Researcher: A loop phenylalanine, flanked by glycine and valine, marks this site on an AB hydrolase-1 domain-containing protein from Mycosphaerellaceae.

The target is: MSSSPTIIIVPGAWHRQFHIQPFLDEITRRGHRVQCVPLRNSYTDLPRPSWEDEVTHISRPIQHEINAGRDVCVLLHSYAGIPGSEALNRIVRAGGLEEQPGKGRLVRAIFFSAFTFPAGFVVDTKMFVGPDHPEFSIGDDGLAYHSKPYEAFFNDLSREDAQPYVDQIKPYYYILGGGQISSDDWKRIPRTIIGAKNDLSITKAALEQMWAEFRDEMQWIETGHTPFPAKPKYMADVILGHLV

The starting 68-residue minibinder is: MSEEEREAVDAIRMLGFLQKEYPWISLENVLKFVERLVREKGVDNEEAREILEELREEFERERRRRGR

Structure prediction before any mutation:
Amino acid sequence: MSSSPTIIIVPGAWHRQFHIQPFLDEITRRGHRVQCVPLRNSYTDLPRPSWEDEVTHISRPIQHEINAGRDVCVLLHSYAGIPGSEALNRIVRAGGLEEQPGKGRLVRAIFFSAFTFPAGFVVDTKMFVGPDHPEFSIGDDGLAYHSKPYEAFFNDLSREDAQPYVDQIKPYYYILGGGQISSDDWKRIPRTIIGAKNDLSITKAALEQMWAEFRDEMQWIETGHTPFPAKPKYMADVILGHLV
Amino acid sequence: MSEEEREAVDAIRMLGFLQKEYPWISLENVLKFVERLVREKGVDNEEAREILEELREEFERERRRRGR
């Protein structure tokens, strides 16, 4: 217990803790601490978050565990790699990789079917997504809706078994201008990069391009984009295997 | 090639590919960023420069469509 890190998982866009819960349950059953931190942009009953709000929402639970004396492993899923890597930059700048009295450390960053952008690139989605986009659209309420969540996310399950998870896919606040990764400090964290061979949301080709700098570190598993409900034990084996 | 130039080339490859695959990624922002990398990092790699030229051509096509 005291030697294993707390696992903090940040699910991607459209996802809720519900989609991760079978994996959380398995990790907990195996005696590990785990938290799910849904993206701030998923709380659509609140005003649209700023980029700063999103990054702080992710970094705060990580820093809290470190300040409490616990080591942390961060698991970033899909879109969460973008604000998540900036949150990781903050943890590194705050001394999160260093041994400090009474504090834990950020010991690993795991990117699962996830990506981020080079330092200094401004993410701006206003050019986007018109009504004819095949997979998602912007509603009159300014939120992004996914039109094919079963095919994109849950192809590890039959359609019948996936339906409760599909029903819980919710719209989110897409990035509006000014978001960026401010530095490469997150690259100093010991990292694990995992792609999903059967992913129909972020293709193998896209992940290979996103991670070309680290191509020798990439690992590939036989899952779709969101395998947590279908294969919670397998995903626990994979993730916990990188903590030894 | 320096580690700094290699990292710039990798970023250029990534953004050039993703801009084509994901319409929510701004062509203008990608072009501006790639131009900055080539200038500031002294990128001389042939593939990276070809990507830059392709981005310029696509950006000019988009401008002409909008300008009618």

How do they meet?

Modeller: All structures and outcomes here are computational predictions, judged at the interface rather than measured. That phenylalanine, target Phe121, lies against the binder's first two helices. The first helix also covers target Pro118, Ala205, Ala206, Gln209 and Met210, while the connecting loop reaches target Phe115 and Phe136.

Researcher: The first trial puts arginine in place of Ser26 and leucine in place of Phe33. What happens?

Modeller: Ser26, in the binder's loop, grazes target Asp124, and Phe33, in its second helix, rests on target Pro118, Gly120 and Phe121. The modelled interaction gets far weaker, with no reliable bound arrangement. Leucine may fit that surface less well than a flat ring, but either substitution could be responsible.

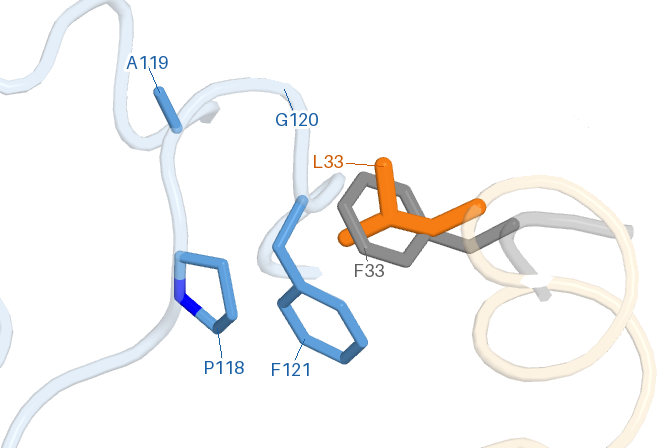
Leucine (new, orange) in place of Phe33 (old, gray), with target Pro118, Gly120 and Phe121 in blue. Dashes in these pictures mark polar contacts in a single prediction; the text follows the consensus of the predictions, so the two can differ.

Researcher: What about arginine in place of Asp10, again with leucine in place of Phe33?

Modeller: Asp10, in the first helix, only brushes target Ala212 and Glu213. This pair is predicted to weaken binding greatly, leaving the binder's placement uncertain. Suspicion falls on the shared leucine, though it is not isolated.

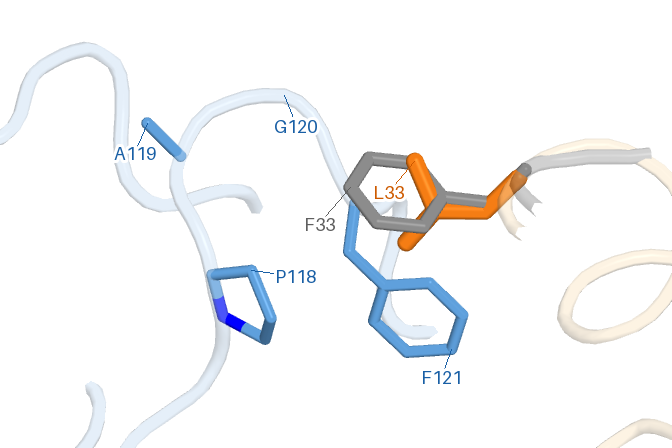
Leucine in place of Phe33, overlaid on the parent's pose beside target Pro118, Gly120 and Phe121.

Researcher: And tryptophan in place of Phe17, with alanine in place of Leu27?

Modeller: Phe17, in the first helix, covers target Ala205, Ala206 and Gln209; Leu27, in the second, has no lasting target contact. The modelled interaction gets weaker. Tryptophan keeps the same partners, but the binder shifts: its Trp24 gains packing with target His133 and Pro134 and a hydrogen bond to that histidine, while its Met14, Leu15 and Pro23 lose target Phe117, Pro118 and His133, respectively. The larger ring may displace the helix, or alanine may loosen the fold.

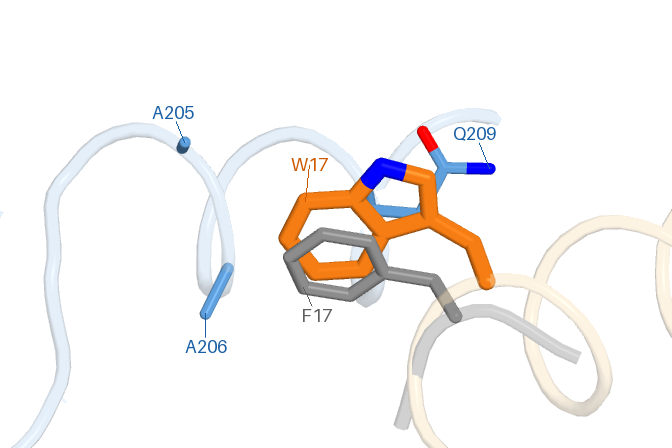
Tryptophan in place of Phe17, with target Ala205, Ala206 and Gln209.

Researcher: What does lysine in place of both Arg6 and Arg66 do?

Modeller: These sit in the first and third helices, neither steadily touching the target. Predicted binding is about the same, so the parent stays. The lysines also make no steady contact, and preserving charge there probably disturbs little.

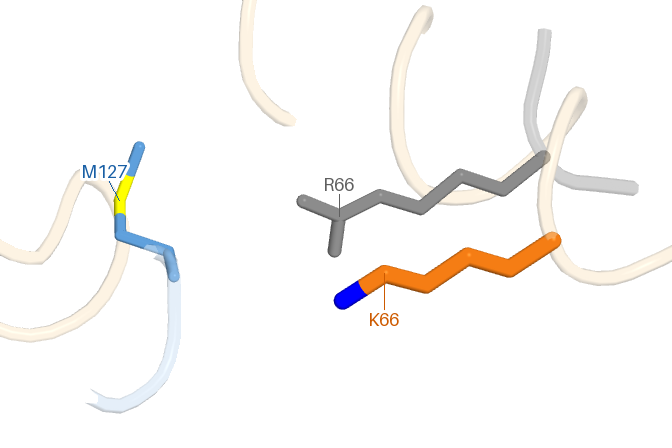
Lysine in place of Arg66, with target Met127.

Researcher: How about aspartate in place of Glu7 and proline in place of Phe33?

Modeller: Glu7, in the first helix, lies near the similarly negative target Glu213, while Phe33 covers the target's Phe121 loop. The modelled interaction becomes much weaker, and no dependable pose emerges. Proline removes the ring and a backbone hydrogen-bond donor, so it may damage both packing and helix.

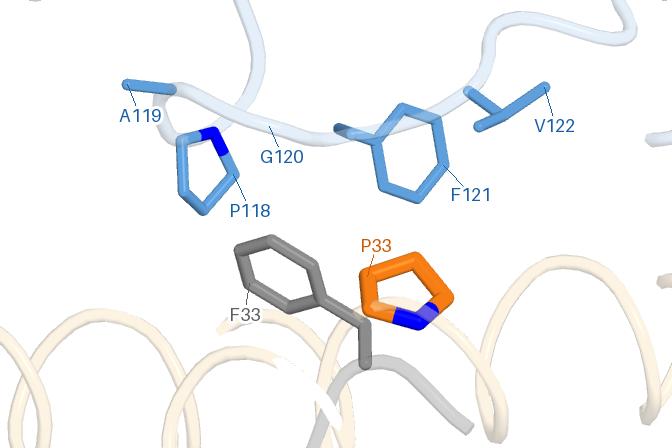
Proline in place of Phe33, with target Pro118, Gly120, Phe121 and Val122.

Researcher: And serine in place of Arg6, with asparagine in place of Met14?

Modeller: Arg6 has no regular partner, but Met14 reaches from the first helix to target Phe117, Pro118, Gln209 and Met210. A large weakening of binding is predicted, without a trustworthy pose. Short, polar asparagine is probably a poor match for that mostly hydrophobic patch.

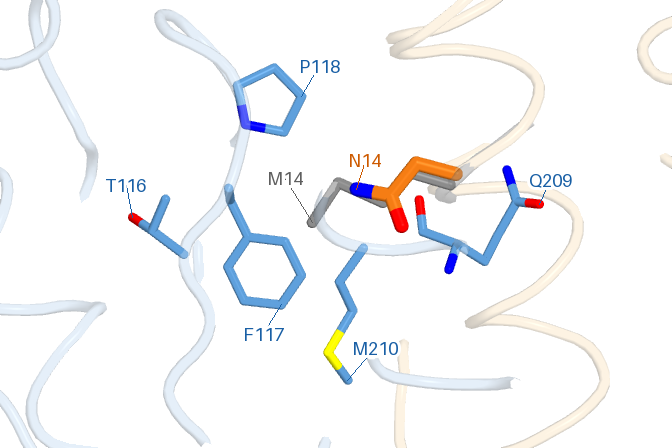
Asparagine in place of Met14, with target Phe117, Pro118, Gln209 and Met210.

Researcher: What follows from tyrosine in place of Trp24 and isoleucine in place of Arg36?

Modeller: Trp24, in the binder's loop, nestles against target Phe115, Thr125 and Phe136. Arg36, in the second helix, hydrogen-bonds to the backbone of target Gly120. The modelled interaction gets weaker. Tyrosine retains only Thr125, and isoleucine loses the bond, so both could contribute.

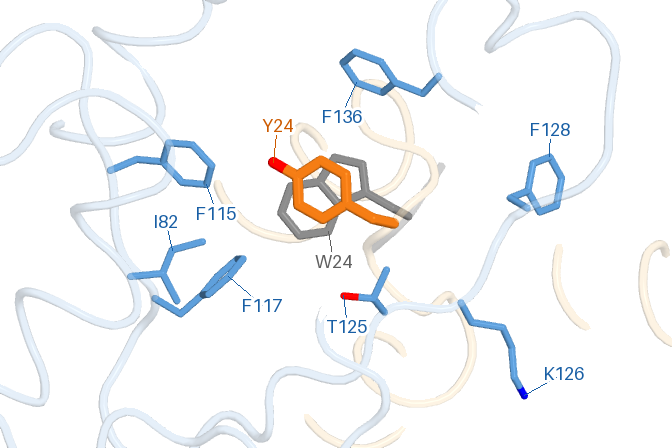
Tyrosine in place of Trp24, with target Phe115, Thr125 and Phe136.

Researcher: Suppose we have alanine in place of Leu15 and tyrosine in place of Phe33?

Modeller: Leu15, in the first helix, touches target Phe117, Pro118 and Phe121, sharing the latter two with binder Phe33. The substitutions are predicted to weaken binding sharply, and the binder finds no clear position. Alanine may leave a cavity, and tyrosine's hydroxyl may be hard to accommodate.

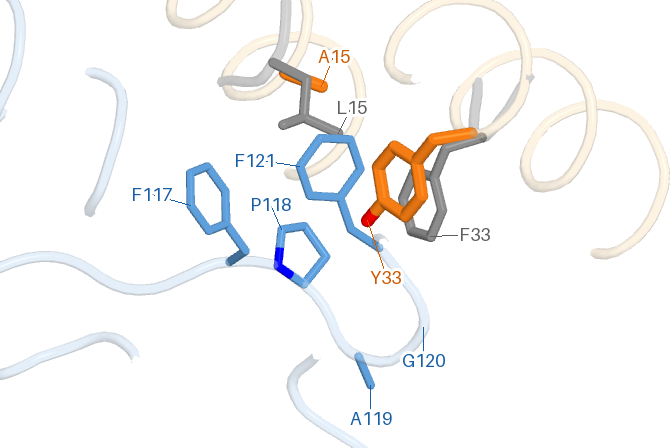
Tyrosine in place of Phe33 and alanine in place of Leu15, overlaid on the parent's pose beside target Phe117, Pro118 and Phe121.

Researcher: And glutamine in place of Phe17, with leucine in place of Trp24?

Modeller: These replace the rings facing the target's Ala205 helix and its Phe115 and Phe136. The modelled interaction weakens. Glutamine keeps target Ala206 and Gln209 but loses Ala205. Leucine touches target Thr125 and Met127 and forms a backbone hydrogen bond with Lys126, while binder Asn29 loses its bond to target Val122. The new contacts apparently cannot replace the aromatic packing.

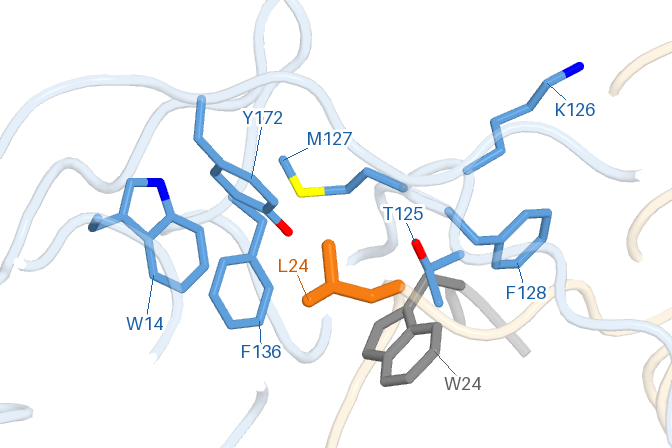
Leucine in place of Trp24, with target Thr125, Lys126, Met127 and Phe136.

Researcher: What about lysine in place of Ala11 and proline in place of Glu46?

Modeller: Ala11, in the first helix, touches target Pro118; Glu46, in the third, has no steady target partner. The modelled interaction gets stronger, and both substitutions enter the parent. Lysine still meets Pro118, while binder Leu18 gains target Ala206 and binder Tyr22 gains target Phe115. Binder Glu7 no longer sits near target Glu213, though binder Met14 loses target Phe117 and binder Arg36 its hydrogen bond. Better overall seating may explain the gain, but neither substitution can be credited alone.

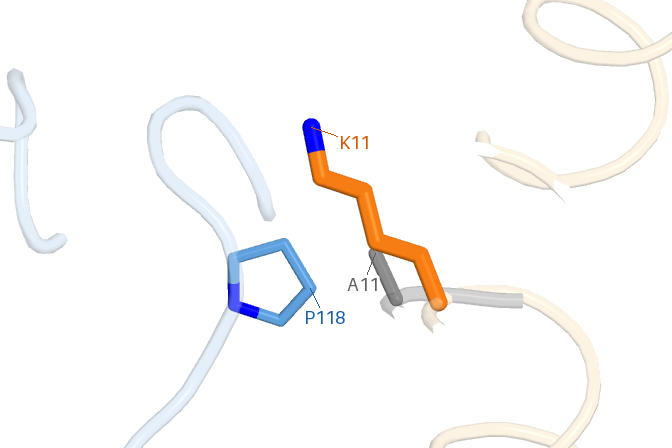
Lysine in place of Ala11, with target Pro118.

Researcher: On this parent, what of leucine in place of Phe33 and alanine in place of Arg66?

Modeller: Phe33 still covers target Pro118, Gly120 and Phe121, whereas Arg66 just skims target Lys126. Binding is predicted to weaken greatly, with no reliable pose. That leucine has now fared badly with three different companions, suggesting the ring matters.

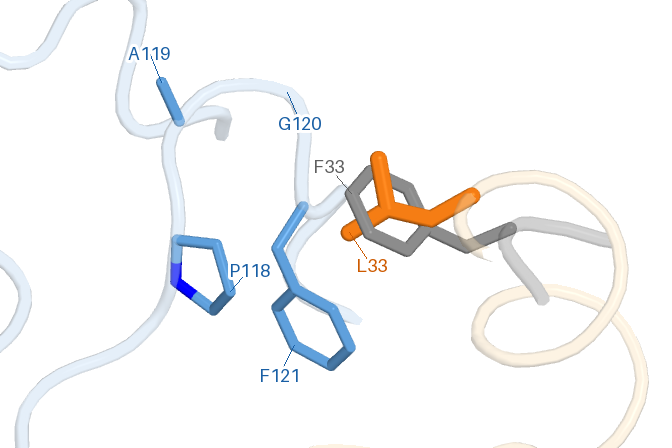
Leucine in place of Phe33, with target Pro118, Gly120 and Phe121.

Researcher: And glycine in place of Leu18, with aspartate in place of Glu28?

Modeller: Leu18, in the first helix, lies against target Ala206 and Met210; Glu28, in the second, lacks a consistent contact. The modelled interaction gets far weaker, and the arrangement is unresolved. Glycine is the likelier cause, since it removes hydrophobic packing and tends to destabilize helices.

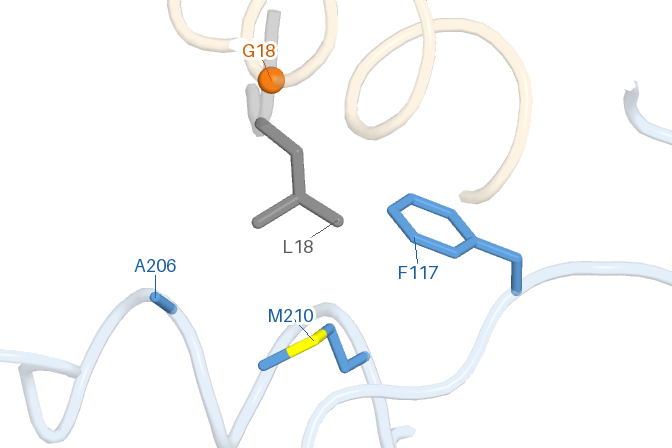
Glycine in place of Leu18, overlaid on the parent's pose beside target Phe117, Ala206 and Met210.

Researcher: How do glycine in place of Ala48 and leucine in place of Arg49 fare?

Modeller: Both positions are in the third helix, without steady target contacts. The pair is predicted to strengthen binding and is carried forward. Neither new residue engages the target, so the contacts do not explain the gain.

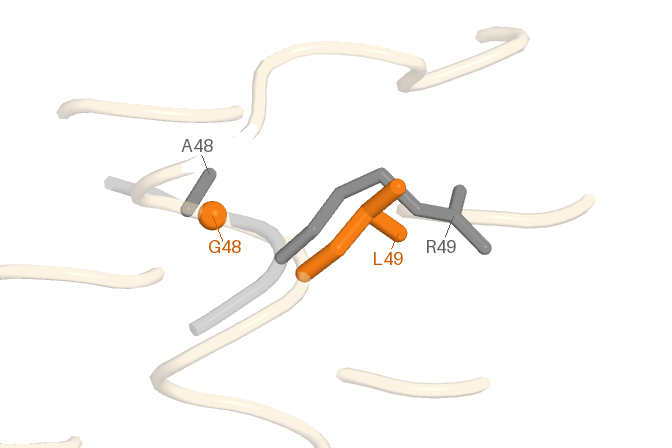
Glycine in place of Ala48 and leucine in place of Arg49, with no target residue near enough to draw.

Researcher: What about tyrosine in place of Trp24 and proline in place of Asn29?

Modeller: Trp24 now touches target Phe115, Phe117 and Phe136. Asn29, in the second helix, leans on target Phe121 and hydrogen-bonds to the backbone of Val122. The modelled interaction is much weaker, with no credible placement. Tyrosine may cover less of the aromatic patch, while proline cannot donate that bond and may distort the helix.

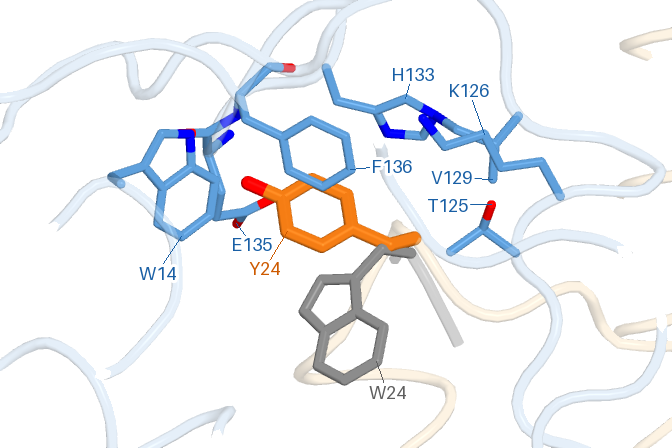
Tyrosine in place of Trp24, overlaid on the parent's pose beside target Thr125, His133 and Phe136.

Researcher: And histidine in place of Tyr22, with tyrosine in place of Phe59?

Modeller: Tyr22, in the loop, contacts target Phe115 and Ala206 and hydrogen-bonds to the backbone of Ser201. Phe59, in the third helix, has no stable target contact. Predicted binding weakens greatly. Histidine touches target Phe115 and Ile202 but loses Ala206 and the bond, although binder Met14 regains target Phe117. Histidine may be too short to reach Ser201; the new tyrosine, still off the interface, could also disturb the fold.

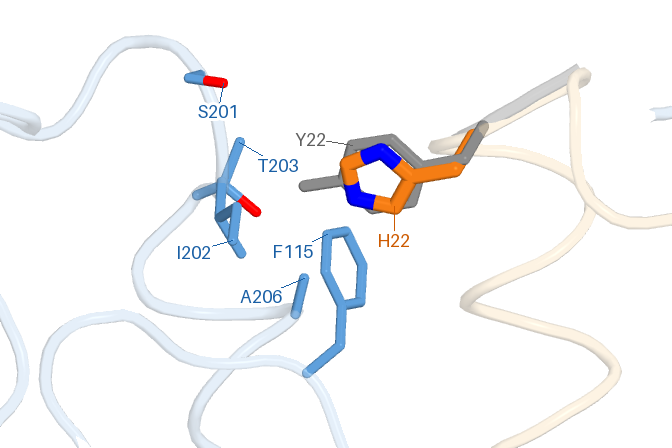
Histidine in place of Tyr22, with target Phe115, Ser201, Ile202 and Ala206.

Researcher: What happens with arginine in place of Asp10 and aspartate in place of Glu62?

Modeller: In this parent, neither Asp10 nor the third helix's Glu62 steadily touches the target. The modelled interaction gets stronger, and both substitutions are kept. Arginine reaches target Ala212 and Glu213, the new aspartate finds no partner, and binder Trp24 loses target Phe117. A long, positive side chain plausibly suits that acidic edge, though its effect is not isolated. Its earlier poor showing probably reflects the accompanying loss of binder Phe33.

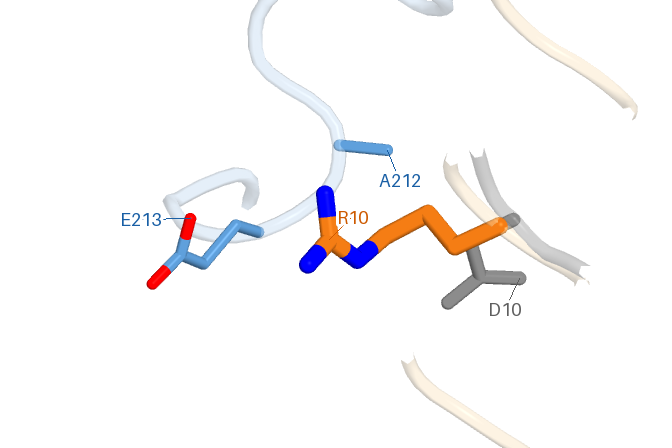
Arginine in place of Asp10, with target Ala212 and Glu213.

Researcher: Which design is best overall?

Modeller: That one, carrying Arg10, Lys11, Pro46, Gly48, Leu49 and Asp62. Its interface is confidently predicted, and its modelled interaction is far stronger than the starting design's.

Its sequence is: MSEEEREAVRKIRMLGFLQKEYPWISLENVLKFVERLVREKGVDNPEGLEILEELREEFERDRRRRGR

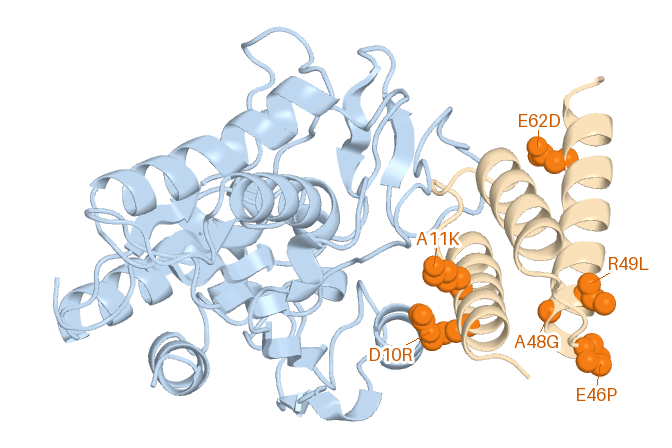
The whole final complex, with the target pale blue, the binder pale orange and side chains that differ from the start as orange spheres.

Researcher: What does this target want from a binder?

Modeller: Substitutions come in pairs here, so individual preferences are inferences. The predictions favor a hydrophobic first-helix face of Met14, Leu15, Phe17 and Leu18, spanning the target's Pro118 loop and Met210 helix. Beside target Phe121, they favor phenylalanine at binder position 33 and a hydrogen-bond donor such as asparagine at 29. In the binder's loop, they favor tryptophan at 24 for the aromatic patch and tyrosine at 22 to reach the target's backbone. Long, positive side chains at binder positions 10 and 11 accompany predicted gains, as do third-helix changes whose contribution is unexplained. They disfavor shrinking the hydrophobic residues or making them polar, exchanging the interface rings even for other aromatics, and putting proline or glycine at helical positions that touch the target.